# Nanobody substitutions at an acyl carrier protein interface

Target, acyl carrier protein from Synechococcus sp.: MSQEILEKVRSIVAEQLSVDAAEVKPESNFQNDLGADSLDTVELVMALEEAFDIEIPDEAAEGIATVGDAVSYIQEKKG

Starting nanobody, numbered sequentially along the chain: DVQLVESGGGLVQPGGSLRLSCAASESISSVKYEAWYRQGPGEQRELVAVITRSGKAFYADSVKGRFTISRDNAKNMVYLLMSNLRPEDTAVYYCNRLRGNPWGQGTQVTVSS

In silico complex, binder last:
């Protein structure tokens, strides 16, 4: 897992969901652990696409439930 | 950039319904996210609903179950059907894309007895 990607994702998630970055761990679930609602999730996906200059299709976004899922997807698209 | 023109607003009593329309100057078929925002008096503009290219819709908790976003790619239209309207829904409503498009004039919705 790229530490650079993880730290950037953690920062974006903390900002978008208004949580302390210390609470944002690879195993953290956006809805269950970090309090995201459905609009929060859409805005988060968009923020990640913009920050990393990638596309996240709807079907891929449905599979991104945790911070680690997001990092893994980004690593796959950047690599 | 695409020109977006909102319409369909008006004065309506509480419990009433309106359908807002958003006409785009160019094809929307490839646009990933279409959205409706609103801005009430003295408030910041807030996201109300989003629809994806595949047609999946997402809503703010305050409007869930009352509003329906839809899109018609053939007509380059995005719609917001608003039901069971409340005074707190009073705002100027804007359609936009979630990525870097200028705001239109908006359409005023006023819910008042």
């Amino acid at each position: 897992m790229s530490q650079e990607i993880l730290e950037k994702v953690r920062s974006i998630v903390a900002e978008q969901l208004s949580v302390d970055a210390a609470e944002v761990k690879p195993e953290s679930n956006f809805q269950n652990d970090l309090g995201a609602d459905s609009l929060d999730t859409v805005e988060l996906v968009m923020a990640l696409e913009e920050a990393f200059d990638i596309e996240i299709p709807d079907e891929a976004a449905e599979g991104i439930a945790t911070v680690g899922d997001a990092v893994s997807y980004i690593q796959e698209k950047k690599g | 950039d695409v020109q977006l023109v909102e319409s369909g607003g008006g004065l309506v009593q509480p419990g009433g319904s309106l359908r807002l329309s958003c006409a785009a100057s160019e094809s929307i078929s490839s646009v990933k996210y279409e959205a409706w925002y609103r801005q009430g008096p003295g408030e910041q503009r807030e996201l109300v609903a989003v629809i994806t290219r595949s047609g999946k819709a997402f809503y703010a908790d305050s409007v869930k179950g009352r509003f329906t976003i839809s899109r018609d790619n053939a007509k380059n239209m995005v719609y917001l059907l608003m039901s069971n309207l409340r005074p707190e829904d009073t705002a100027v409503y804007y359609c936009n894309r979630l990525r870097g498009n200028p705001w239109g004039q908006g359409t005023q919705v006023t819910v008042s007895s």

All structures were modeled, and every effect on binding was a prediction drawn from them rather than a measurement.

## Position 33 and the CDR2 contacts

The first design changed Y to F at position 33, K to I at 56, Y to L at 59 and R to P at 99, and scored below the starting nanobody, which remained the reference. In CDR1, Y33 had rested against target V42 and M46. CDR2 K56 had formed a salt bridge with target E62, and CDR3 R99 had leaned on target M46. The variant could not be placed reliably, so its own contacts were unknown.

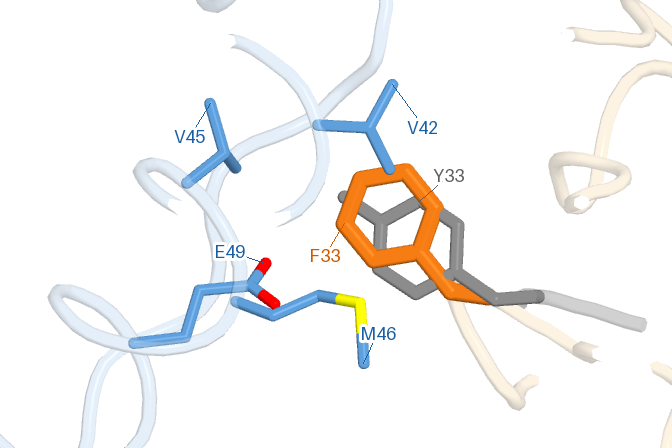
Y to F at binder position 33, with the old side chain gray, the new one orange, and target V42, V45, M46 and E49 blue. Each close-up shows one of several predicted models, with close polar atoms joined by dashes; the description keeps to bonds found in a majority of the models.

Pairing Y to D at position 33 with Y to K at 59 was predicted to impair binding. Binder Y59 had only grazed target S38 and L39. No dependable pose emerged, but a short, negative aspartate plausibly suited neither the target's nonpolar V42 and M46 nor its nearby E49.

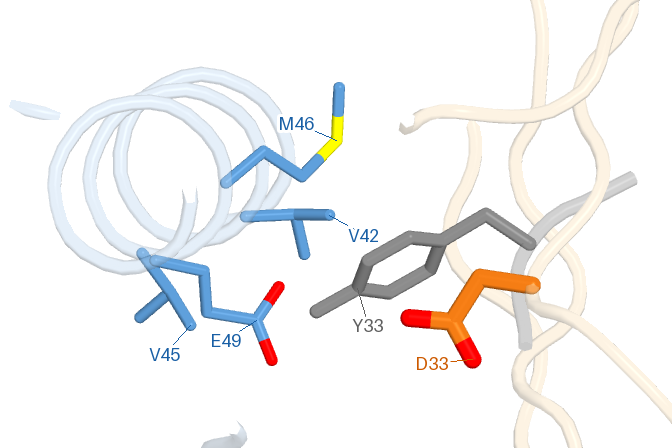
Y to D at binder position 33, near target V42, M46 and E49.

With Y to R at position 33, T to S at 52 and F to W at 58, the design scored level with the reference, which was retained. Binder R33 lay against target M46, formed salt bridges with target E49 and D58, and took over binder K32's hydrogen bond to the target I56 backbone. In CDR2, S52 still hydrogen-bonded to target D58, and W58 still covered target S38 and V42. Losses elsewhere, including binder R99's contact with target M46, may have offset the new charge pairing.

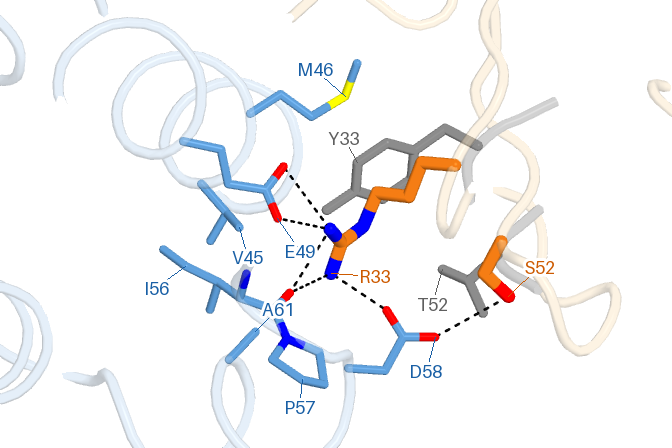
Y to R at binder position 33 and T to S at 52, near target M46, E49, I56 and D58.

Changing S to N at position 54, F to V at 58, Y to F at 59 and L to V at 98 was expected to hurt. Binder S54 had hydrogen-bonded to target D58, F58 had covered target S38 and V42, and CDR3 L98 had met target M46. Shorter valines might have loosened the packing, though the modeled complex was too uncertain to tell.

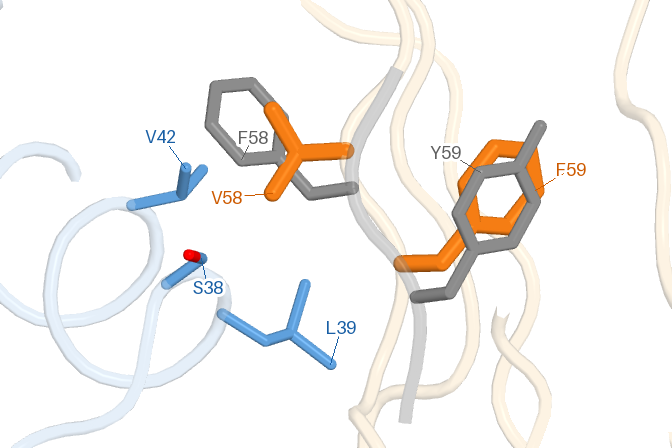
F to V at binder position 58 and Y to F at 59, near target S38, L39 and V42.

A design carrying Y to S at position 33, S to T at 54 and L to F at 98 was less likely to bind, by the model. Binder Y33 and L98 had both touched target M46. Shrinking one while enlarging the other may have spoiled that fit, but no trustworthy pose confirmed it.

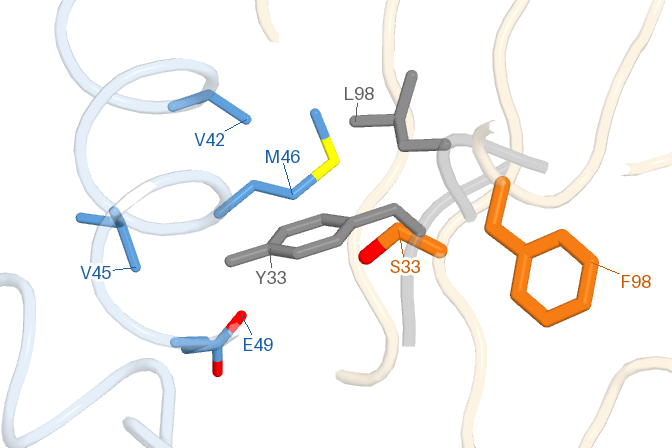
Y to S at binder position 33 and L to F at 98, laid onto the reference pose near target V42, M46 and E49.

K to E at position 56, together with Y to E at 59, scored below the reference. The variant's placement was unresolved. Reversing the charge that had paired with target E62 probably introduced repulsion, and another glutamate could have added to it on this acidic surface.

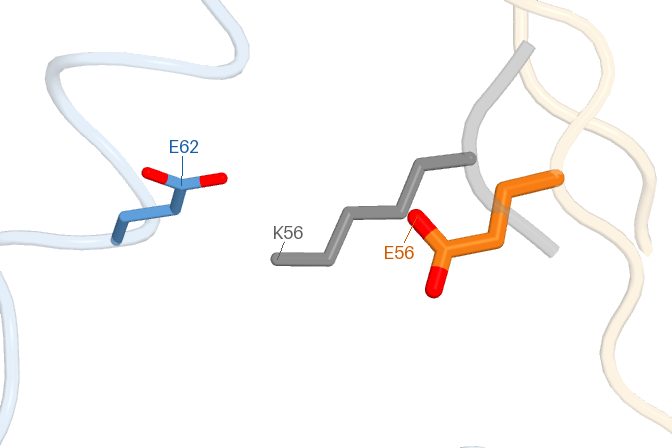
K to E at binder position 56, beside target E62.

On its own, Y to R at position 33 was predicted to impair binding. Tyrosine's packing against target V42 and M46 gave way to no well-defined arrangement. The earlier tolerance of arginine therefore seemed to depend on the accompanying binder S52, W58 or both.

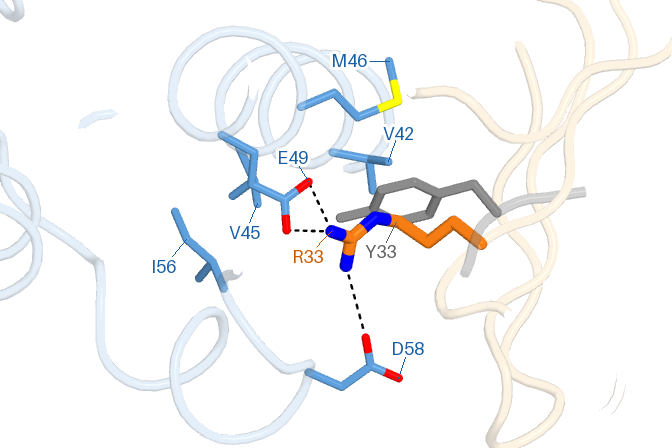
Y to R at binder position 33, near target V42, M46, E49, I56 and D58.

Y to F at position 33 with K to G at 56 made binding less likely, by the model, leaving the starting nanobody as the reference. The binder kept its aromatic ring but lost a hydroxyl near target E49 and the side chain that had reached target E62. Either loss could have mattered, and the pose was uncertain.

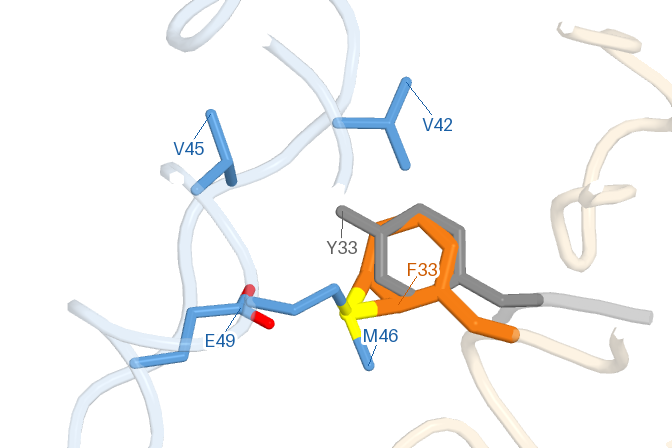
Y to F at binder position 33, near target V42, V45, M46 and E49.

The next design combined S to G at positions 30 and 54, K to L at 56 and F to A at 58. It scored above the reference and replaced it. Binder L56 traded the salt bridge for packing against target D58 and E62, while G54 gave up serine's hydrogen bond to target D58. The small A58 sat against target S38 and L39, and binder V50 now reached target V42, which the phenylalanine had contacted. Position 30 in CDR1 made no lasting contact in either design. A closer CDR2 fit may have outweighed the lost polar bonds, although no single substitution could be credited.

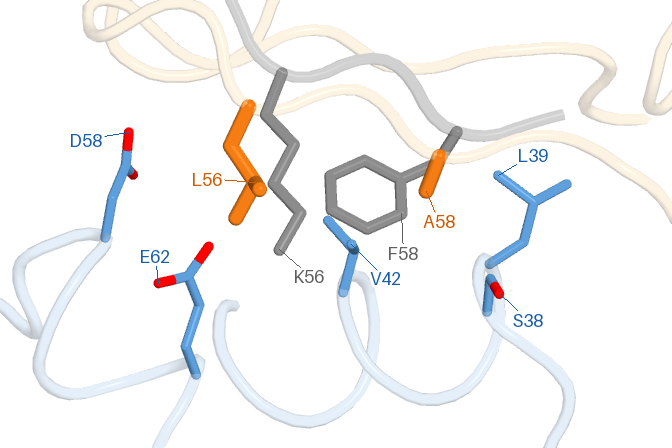
F to A at binder position 58 and K to L at 56, near target S38, L39, V42, D58 and E62.

## Loop packing and neighboring residues

Substituting Y to I at position 33, L to Y at 56, L to K at 98 and R to F at 99 was expected to hurt badly. In the reference, binder Y33 had hydrogen-bonded to target E49, R99 had paired with target E50, and both had joined L98 around target M46. Isoleucine and phenylalanine could not supply those polar bonds, lysine put charge at a packing position, and tyrosine added bulk near target D58 and E62. Without a credible pose, all remained possible causes.

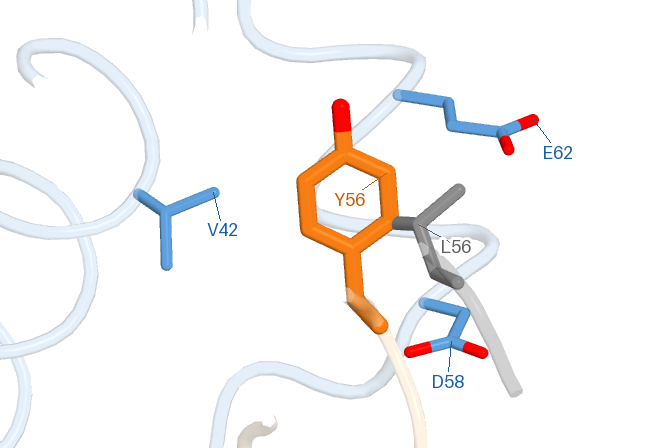
L to Y at binder position 56, near target V42, D58 and E62.

G to P at position 55, A to G at 58 and L to I at 98 together scored below the reference. Glycine removed the methyl group from a residue that had met target S38 and L39. Proline may have strained CDR2 where it skimmed target D58, and isoleucine's branching may have fitted target M46 less well. The model left the new contacts undetermined.

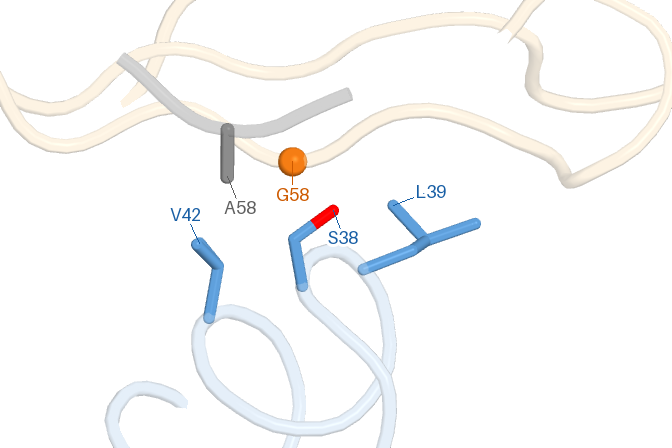
A to G at binder position 58, near target S38, L39 and V42.

The single substitution E to L at position 34, in CDR1, was predicted to improve binding greatly, and this design became the reference. Neither side chain contacted the target steadily. In CDR3, however, L98 gained packing against target E43, and R99 gained a salt bridge to it. The benefit thus appeared indirect: replacing a negative charge with a nonpolar group may have settled CDR3 or eased repulsion from the acidic target.

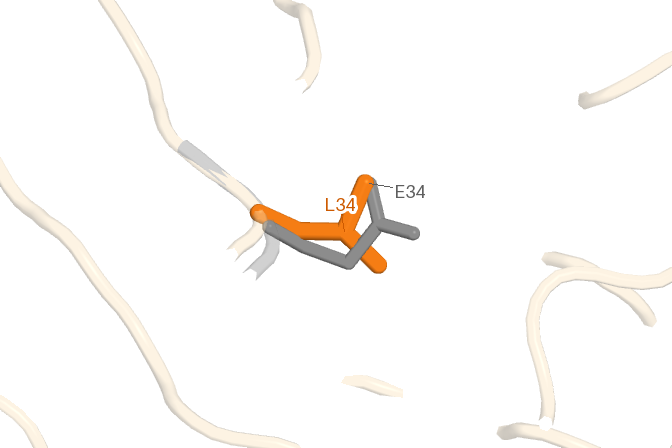
E to L at binder position 34, with no target residue close enough to draw.

Adding V to I at position 31 and R to S at 53 made the nanobody more likely to bind, by the model, and both were carried forward. Position 31 in CDR1 had no persistent target contact before or after, while position 53 in CDR2 lost its salt bridge to target E55. The contacts did not explain the gain.

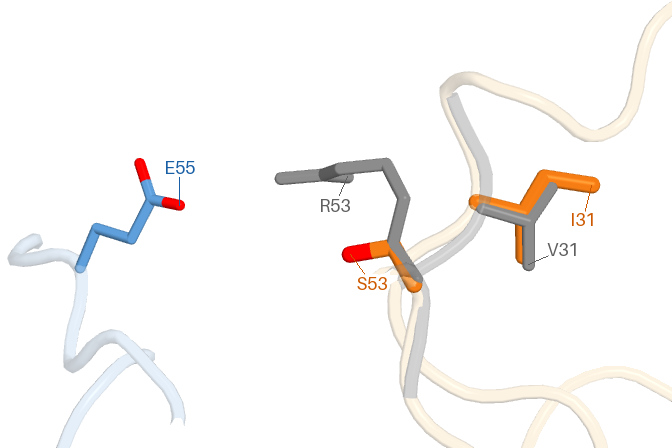
R to S at binder position 53 and V to I at 31, with target E55.

A design with A to Q at position 57, A to T at 58 and N to E at 101 scored above the reference and took its place. Binder T58 kept alanine's contacts with target S38 and L39 and also reached V42, suggesting that a modestly larger side chain filled the space better. An unfavorable approach between binder D61 and target D37 also disappeared. Binder positions 57 and 101 had no stable contacts, but indirect contributions could not be excluded.

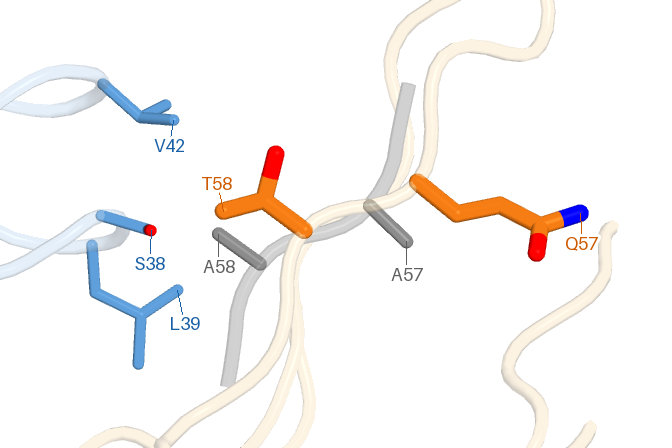
A to T at binder position 58 and A to Q at 57, near target S38, L39 and V42.

## CDR1 and CDR3 around target M46 and E49

K to I at position 32 with R to F at 99 was predicted to impair binding severely. Binder K32 had formed a salt bridge with target E49 and a hydrogen bond to the target I56 backbone. Binder R99 had hydrogen-bonded to target Q16, paired with E43 and lain along M46. Nonpolar replacements could offer only packing, which probably explained why no convincing complex emerged, though their separate effects were untested.

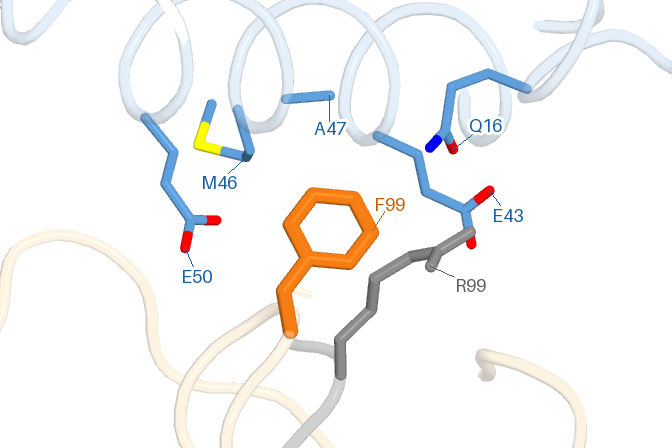
R to F at binder position 99, near target Q16, E43, M46 and E50.

Combining Y to F at position 33 with L to R at 98 gave a design that scored far below the reference. Phenylalanine lacked the hydroxyl that had bonded to target E49. Arginine brought a long, charged side chain where leucine had fitted against target E43 and M46. The pose was unreliable, and either the missing bond or disturbed packing could have been responsible.

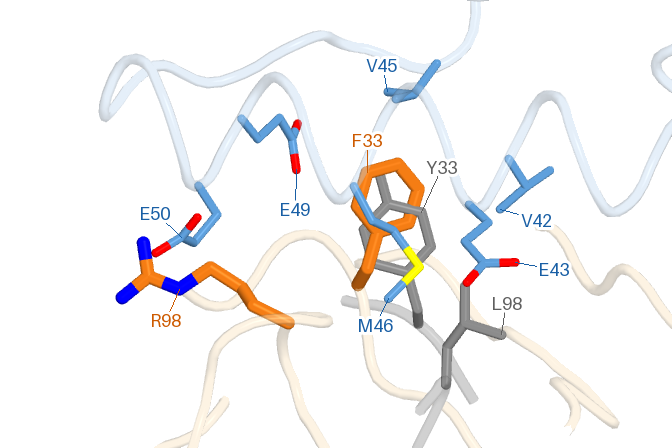
Y to F at binder position 33 and L to R at 98, near target V42, E43, M46 and E49.

## The whole interface

The best design scored far above the starting nanobody. It carried S to G at positions 30 and 54, V to I at 31, E to L at 34, R to S at 53, K to L at 56, A to Q at 57, F to T at 58 and N to E at 101.

Its sequence: DVQLVESGGGLVQPGGSLRLSCAASESISGIKYLAWYRQGPGEQRELVAVITSGGLQTYADSVKGRFTISRDNAKNMVYLLMSNLRPEDTAVYYCNRLRGEPWGQGTQVTVSS

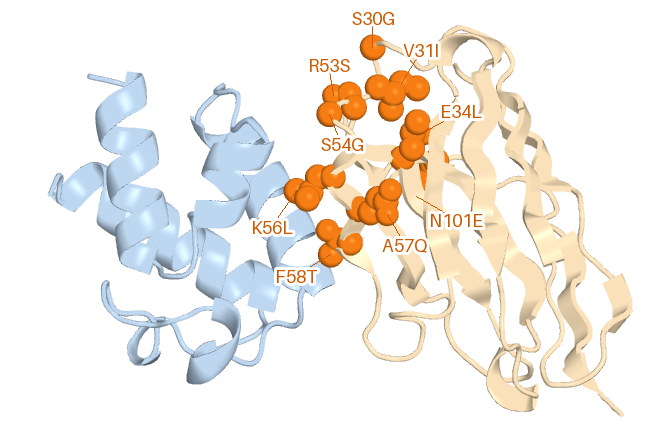
The final complex, with the target pale blue, the binder pale orange, and side chains that differ from the start as orange spheres.

The predictions favored a binder that covered the target's helical L39, V42 and M46 with nonpolar groups and met the surrounding acidic residues with hydrogen-bond donors or positive charges. Binder Y33, L47, V50 and L98 supplied the central packing, with the tyrosine hydroxyl also reaching target E49. Basic K32 and R99 paired with target E49 and E43, while binder T52 and framework K64 hydrogen-bonded to target D58 and S38, respectively. In combination with other substitutions, the model preferred leucine at binder position 56 and a compact alanine or threonine at 58. Leucine in place of glutamate at 34 gave the only isolated gain.

The predictions argued against replacing binder Y33 or L98, making positions 32 and 99 nonpolar together, and placing negative charge opposite target E62, although most of this evidence came from combined substitutions. Salt bridges alone were a poor guide, since adding them at position 33 brought no predicted gain and designs that gave them up at 53 and 56 scored above their references.